# A nanobody against a helical patch of a RidA family protein

The most distinctive residue at this site was an arginine on a helix of the target, a RidA family protein from Alphaproteobacteria. Its long side chain offered a positive charge, hydrogen-bond donors and a surface for packing. The starting binder was a 122-residue nanobody, numbered here sequentially rather than by an antibody scheme. All structures, and all verdicts on whether binding rose, fell or held, came from computation rather than measurement.

Target sequence: MLKSITASDILAPFSAYSHGVVVPENSRLLFCSGQLGIAPDGMVPEGCAAQARLCFANIEAVLREAGMSLSNIVRINAFVTAREHLAPYMDVRNALFPAPYPASTLMIVSGFSRPEFVVEVEAVAAGPA

Starting nanobody: DVQLVESGGGSVQAGGSLRLSCAASGRISGVKVMAWFRQAPGKEREFVVAIYGRGRDTSYADSVKGRFTISVDNAKDTVYLQMNSLKPEDTAVYYCAASLGLYLYPKDFEYWGLGTQVTVSS

Backbone model:
Amino acid sequence: MLKSITASDILAPFSAYSHGVVVPENSRLLFCSGQLGIAPDGMVPEGCAAQARLCFANIEAVLREAGMSLSNIVRINAFVTAREHLAPYMDVRNALFPAPYPASTLMIVSGFSRPEFVVEVEAVAAGPA
Amino acid sequence: DVQLVESGGGSVQAGGSLRLSCAASGRISGVKVMAWFRQAPGKEREFVVAIYGRGRDTSYADSVKGRFTISVDNAKDTVYLQMNSLKPEDTAVYYCAASLGLYLYPKDFEYWGLGTQVTVSS
């Protein structure tokens, strides 16, 4: 099972993330490519929350092909294009992940390949061999 | 192995309110999304609202934002749809649905109720 780590000597997590996550010995790893807020039919909804839901739906589809689920996620790297997108993204993430939480990085970036994209999410997952 | 039972449908005049209920039972621990869809005569089933994470996140169709509110009673495994300021175009059969995944197209929902009729007269 994944083991969440919280360091007592630094600021406690202030949102739904862990300081770190330890992967068990003999685990197989899945490195998910970053997913944009685009549906399988090519539709890109307006707004960060709607796009973030698609990012996670796309990630879940990749996990399923490997026999994994969201509970196998070790860490999430997320990128948004503006500060106003931070809260909508985090609301979506926080609703999908109960404790113990994945490790998480969230950054503001200047943009993606197409101007309508406002969020991209990548994940690393682990499960039994 | 998830059963969904809707109730609370009926007839109201425009501007009125109704509250729909959807009681879930069975193997509900794997359900990630509960949603309401609706289908008017001669039209395709359309998304109305979804609730994620046992009530921690919601997503509304633009046509119902500000008028409809979804909520959940986790002790009773029951989802509610409060429908205010109802319009004739809200007339439809309303279906409760549950998904093990995160996409919101009708084809992505594994479990469906039988539906409850809502009729809004002008």

In the starting model, the binder's CDR2 gathered around that arginine, Arg53, and reached the target's Asn94 and Ala95. CDR3 covered the target's helical face around Ala57 and its loop from Ala39 to Asp41. Each round made substitutions in the incumbent, the best design up to that point.

## The arginine and the neighbouring loop

Round 1 introduced D57N+S59A, and predicted binding worsened sharply. The binder's Asp57 had formed a salt bridge with the target's Arg53 and rested against its Ala95, while the binder's Ser59 hydrogen-bonded to the same arginine. Asparagine has no charge and alanine no hydroxyl, and the variant could not be placed reliably. Lost polar support for Arg53 was a plausible cause, though the two substitutions could not be separated.

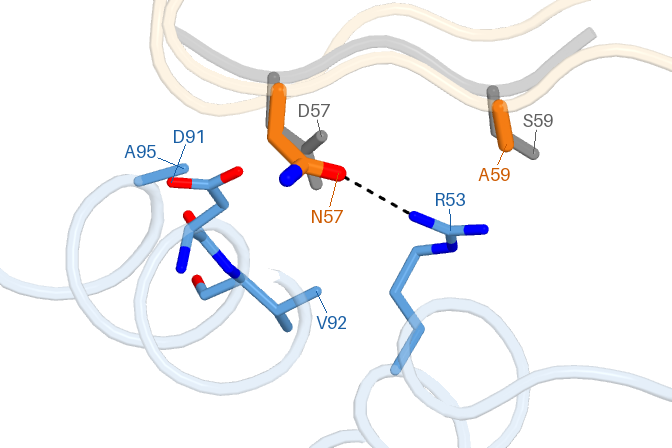
D57N+S59A near the target's Arg53 and Ala95, with old side chains gray, new ones orange and target residues blue. These views use one predicted model apiece and draw its polar contacts as dashes; the text follows the consensus of the predictions, so the two can differ.

In round 2, the predicted affinity of the Y105F variant came out about even with the incumbent's. The binder's Tyr105 had lain against the target's Ala39 and hydrogen-bonded to its Asp41. Phenylalanine gave up that bond but packed against both residues, suggesting that the hydroxyl was dispensable. The starting design stayed.

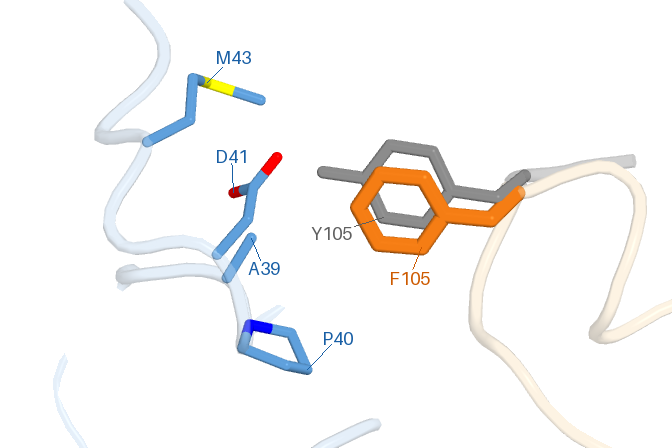
Y105F beside the target's Ala39, Pro40 and Asp41.

As a result of T58A+Y103P in round 3, predicted affinity increased, and the variant became the incumbent. The binder's residue 58 bonded to the target's Arg53 through its backbone, which alanine did just as threonine had. The binder's Tyr103 had packed against the target's Pro40, Leu54 and Ala57 and hydrogen-bonded to Asn58 and the backbone of Ala57 and Asn58, whereas proline made no lasting contact.

The pose also shifted. The binder's Leu102 reached the target's Leu70, and its Leu104 met Pro40 and Ala57, while Ser59 and Tyr105 lost their hydrogen bonds to the target. The new hydrophobic packing may have paid for the losses, but neither substitution could take the credit alone.

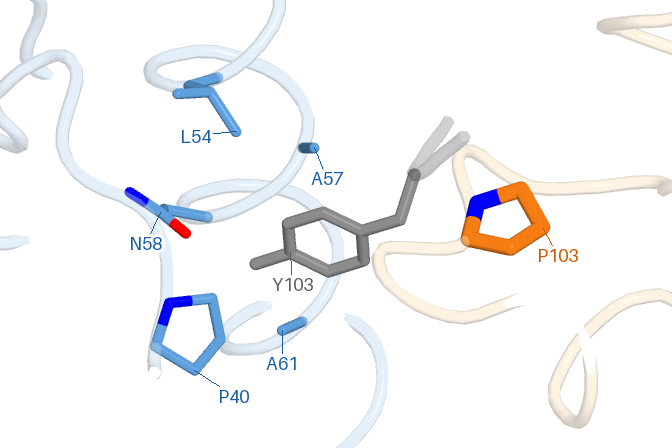
Y103P with the target's Pro40, Leu54, Ala57, Asn58 and Ala61.

## Around the target's leucines and the helical face

The K32L variant of round 4 was predicted to be a weaker binder than the incumbent and was set aside. In CDR1, Lys32 had only grazed the target's Leu96, and leucine grazed both Leu70 and Leu96. A hydrophobic side chain would seem to suit those neighbours, so the contacts did not explain the decline.

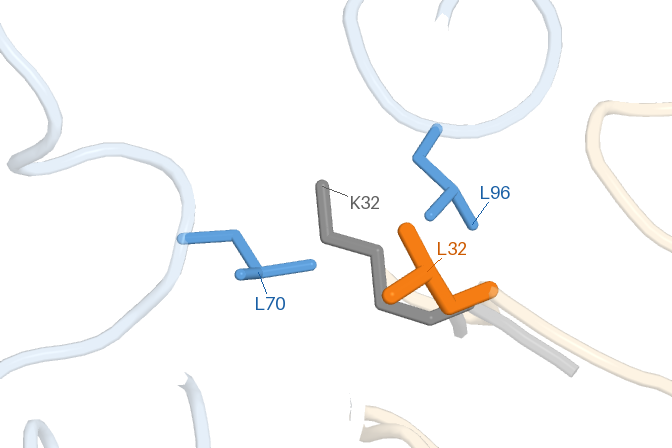
K32L near the target's Leu70 and Leu96.

Against the incumbent, G53W in round 5 likely lost on binding, by a wide predicted margin. The binder's Gly53, in CDR2, had just brushed the target's Ala95, and with tryptophan no dependable pose emerged. There was probably no room for an indole ring, or the loop needed a backbone shape that glycine allows.

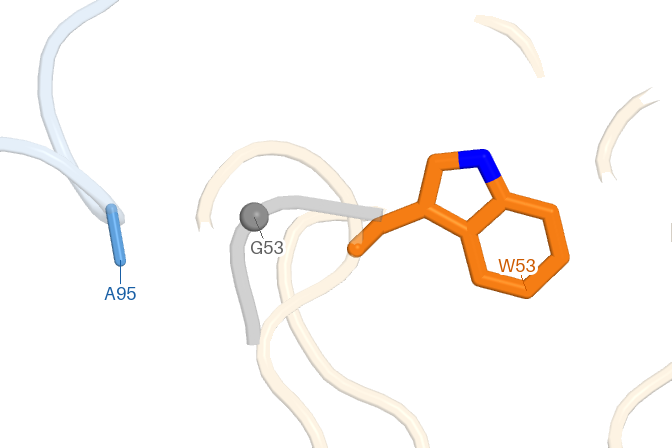
G53W near the target's Ala95, with the variant laid onto the earlier design's pose.

Round 6 combined K32L+L100H+Y105F, and predicted binding improved, so all three were carried forward. The binder's Leu32 again lightly touched the target's Leu70 and Leu96. Its residue 100 had no steady contact as leucine or histidine, and Phe105 sat against the target's Pro40 as tyrosine had. These contacts did not account for the gain. K32L alone had been unfavourable and Y105F neutral in the starting design, which pointed to L100H or to the combination, but histidine was never tested alone.

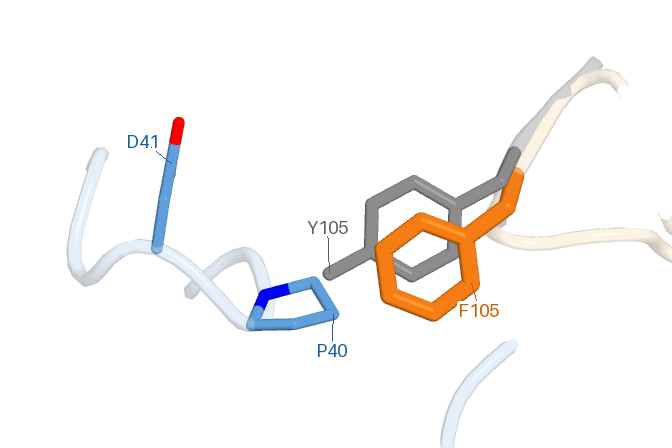
Y105F beside the target's Pro40 and Asp41.

In round 7, the computed affinity of the G101K variant came out far behind the incumbent's. The binder's Gly101 had made glancing contact with the target's Glu60. A lysine might in principle pair with that carboxylate, but the complex could no longer be modelled with confidence. Crowding, repulsion from the target's nearby Arg64 or a distorted CDR3 could each have been responsible.

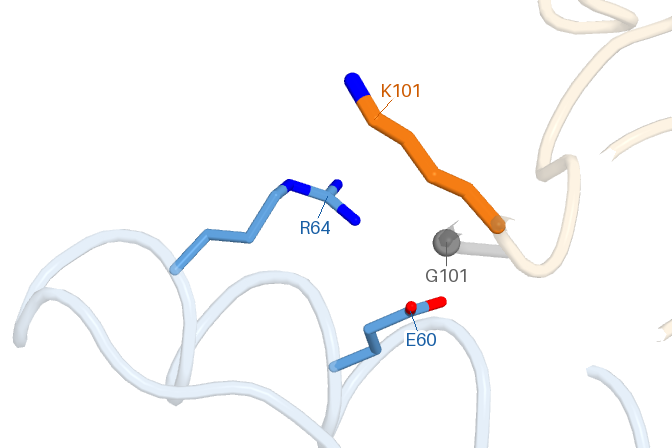
G101K near the target's Glu60 and Arg64.

## CDR2 across Arg53, Asn94 and Ala95

With L32M+Y52L+D57S in round 8, predicted affinity decreased steeply. The binder's Leu32 had been at the fringe of the target's Leu70 and Leu96, while its Tyr52 lay against the target's Arg53 and its Asp57 supplied the countercharge. The variant had no reliable placement. Stripping both the ring and the carboxylate from the arginine seemed the likeliest cause, although methionine could have contributed.

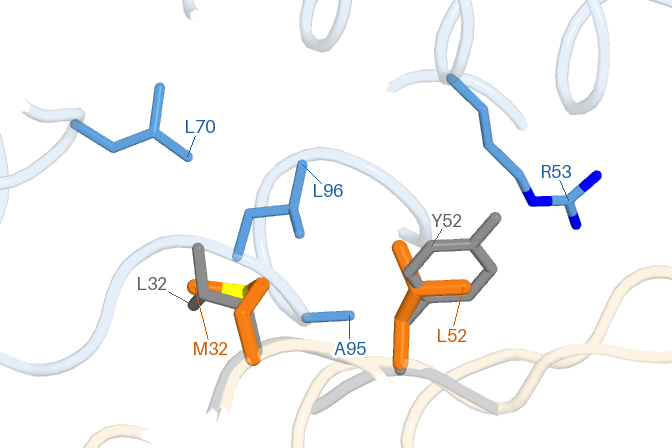
L32M and Y52L near the target's Arg53, Leu70 and Leu96, with the variant laid onto the earlier design's pose.

The R56P+D57S+E110Q variant of round 9 was predicted to be a much weaker binder than the incumbent. The binder's Arg56 had packed against the target's Asn94 and Ala95 and hydrogen-bonded to the Asn94 backbone, while its Glu110 had no steady contact. Proline cannot donate that bond and restricts the loop, and serine cannot replace Asp57's salt bridge to the target's Arg53. No trustworthy pose was found, and the blame could not be assigned to one substitution.

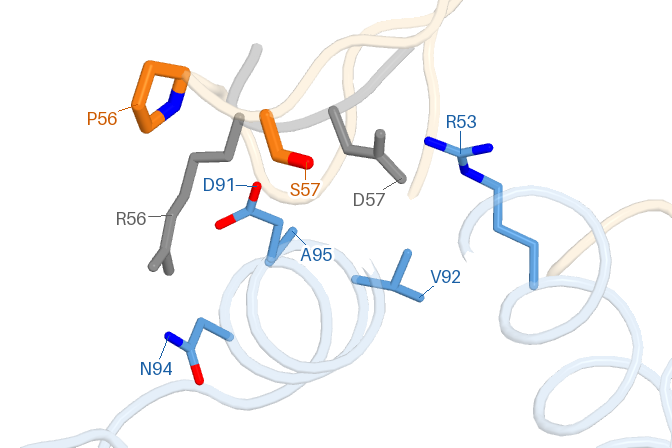
R56P and D57S near the target's Arg53, Asn94 and Ala95.

## CDR3 along the helix, and the CDR2 rim

Against the incumbent, P103Y in round 10 likely won on predicted binding, and it was kept. Where proline had made no lasting contact, the restored tyrosine packed against the target's Pro40, Leu54, Ala57, Asn58 and Ala61 and hydrogen-bonded to Asn58. The binder's Phe105 also gained contact with the target's Asp41. In exchange, its Leu104 left Pro40 and Ala57, and its Leu102 lost a backbone hydrogen bond to the target's Glu60.

This single substitution suggested that a broad ring with a polar tip suited the space between the target's loop and helix. It also cautioned against reading round 3 as a preference for proline.

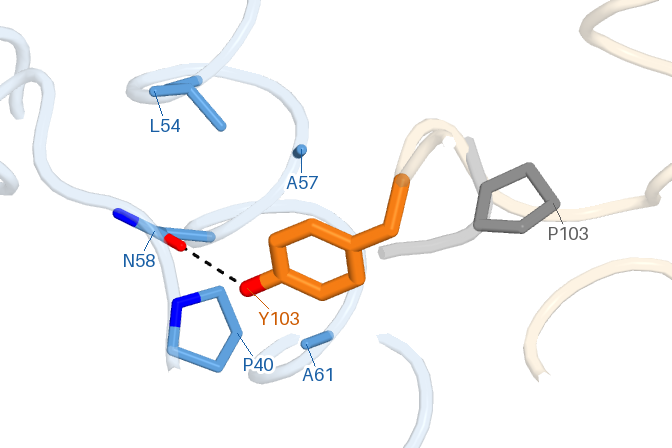
P103Y with the target's Pro40, Leu54, Ala57, Asn58 and Ala61.

Predicted binding with R56K, in round 11, held about level, and the incumbent stayed. The binder's Arg56 had hydrogen-bonded to the backbone of the target's Asn94 and Ala95. Lysine lost those bonds but still lay against Ala95, so a long, positively charged side chain was apparently sufficient.

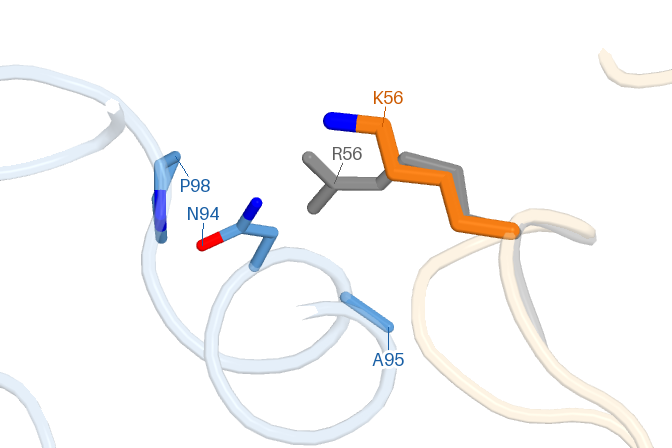
R56K near the target's Asn94, Ala95 and Pro98.

In round 12, the modelled affinity of the Y52F+L102G+Y103V variant came out far behind the incumbent's. The binder's Leu102 had covered the target's Phe56, Ala57 and Leu96, next to Tyr103's broad contact with the helix. Glycine and valine removed much of that surface, probably explaining why no convincing pose remained. The effect of taking the hydroxyl from the binder's Tyr52, beside the target's Arg53, could not be read separately.

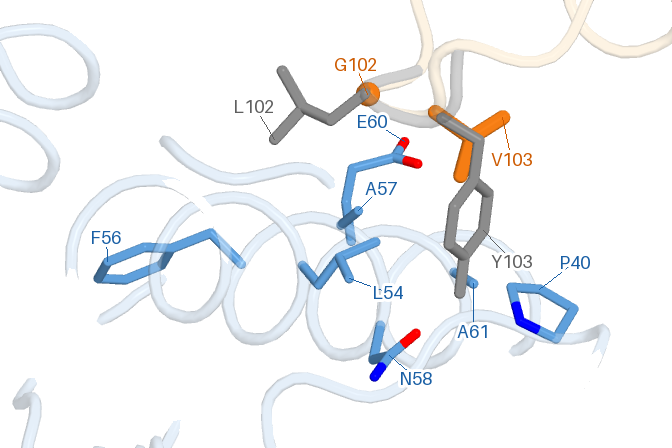
L102G and Y103V near the target's Leu54, Phe56, Ala57 and Asn58, with the variant laid onto the earlier design's pose.

## The flanks of the helix and the loop edge

As a result of S59Y+H100S in round 13, predicted affinity decreased. The binder's Tyr59 rested against the target's Arg53, as serine had. By this stage the binder's His100 made a backbone hydrogen bond to the target's Arg64, and serine kept it while also bonding through its side chain. The contacts therefore did not explain the loss, and an added hydrogen bond was no guarantee of improvement.

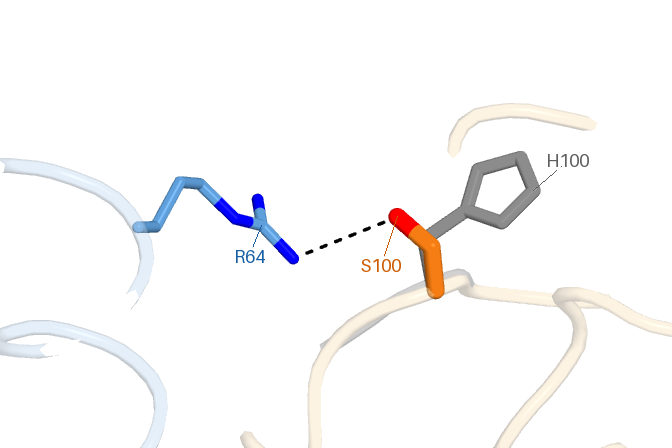
H100S beside the target's Arg64.

The F105S variant of round 14 was predicted to bind about as well as the incumbent, which was retained. The binder's Phe105 had leaned on the target's Asp41, and serine made no persistent contact. Together with round 2, this suggested that position 105 contributed little.

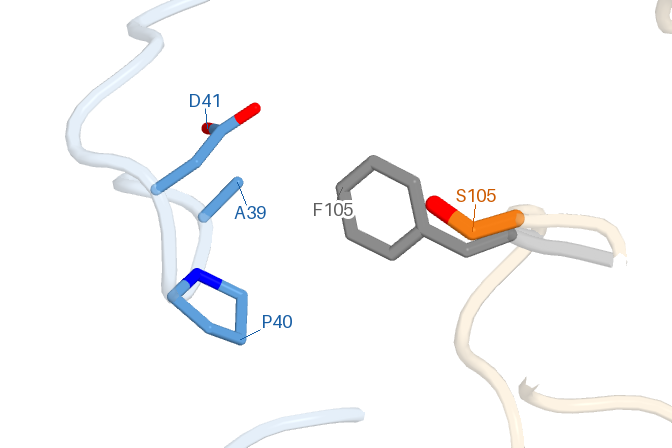
F105S near the target's Ala39, Pro40 and Asp41.

Against the incumbent, Y52L in round 15 likely lost heavily on predicted binding. The binder's Tyr52 had packed against the target's Arg53, whereas leucine scarcely reached it, and the binder's Phe105 lost contact with the target's Asp41. A flat aromatic ring can lie along an arginine and interact with its charge, which a branched aliphatic group does poorly. Y52L alone could thus have accounted for much of the loss in round 8.

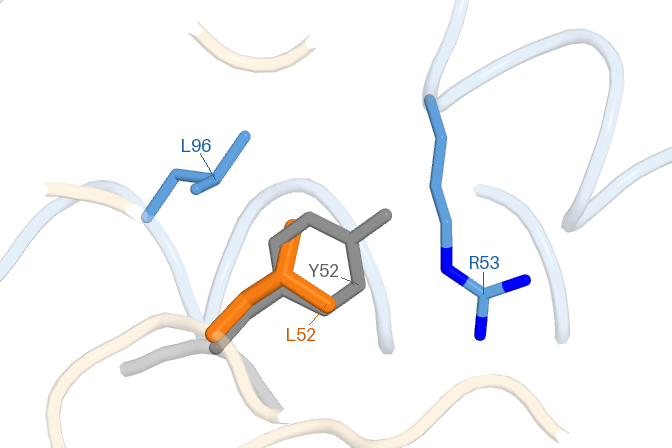
Y52L near the target's Arg53 and Leu96.

With S59L in round 16, predicted binding worsened greatly. The binder's Ser59 had fitted against the target's Arg53, but leucine made only slight contact. The binder's Ala58 also lost its backbone bond to the arginine, and its Phe105 left the target's Asp41. Size alone seemed an unlikely explanation, since the larger tyrosine had kept its contact in round 13. Leucine's branched, nonpolar shape may instead have unsettled CDR2.

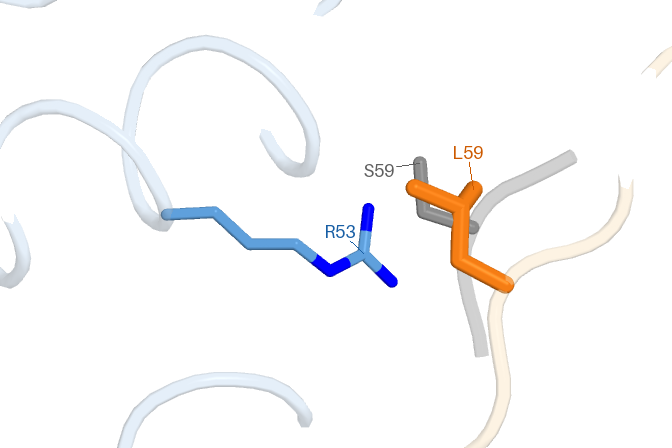
S59L beside the target's Arg53.

## The assembled interface

The best design overall came from round 10 and differed from the start by K32L+T58A+L100H+Y105F. Its predicted binding was far better than the starting design's, and its interface was modelled with confidence. In that model, the binder's Leu32 packed against the target's Leu70, and its Glu110 formed a salt bridge with the target's Arg64.

Final nanobody: DVQLVESGGGSVQAGGSLRLSCAASGRISGVLVMAWFRQAPGKEREFVVAIYGRGRDASYADSVKGRFTISVDNAKDTVYLQMNSLKPEDTAVYYCAASHGLYLFPKDFEYWGLGTQVTVSS

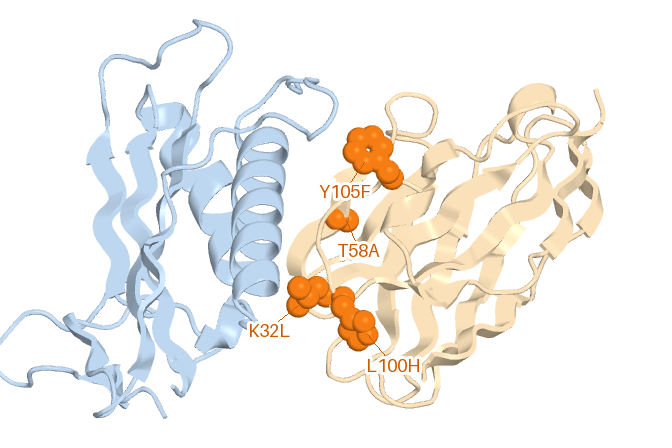
The whole final complex, with the target pale blue, the binder pale orange and the side chains that differ from the start as orange spheres.

## What the target asked of a binder

The predictions favoured surrounding the target's Arg53 with an aromatic tyrosine at binder position 52, a serine at 59 and a backbone hydrogen bond from 58, where alanine sufficed. They also favoured keeping the salt bridge from Asp57, although that residue was only ever changed alongside others. On the target's helical face, they favoured tyrosine at binder position 103 and, less directly, a hydrophobic leucine at 102. Leu32 and His100 were supported only as part of a combination.

Binder position 56 accepted arginine or lysine, and 105 tolerated tyrosine, phenylalanine or serine. The changes to avoid, on these predictions, were large side chains in place of the binder's Gly53 and Gly101, leucine at 52 or 59, and combinations that removed the charge at 57 or pared back 102 and 103.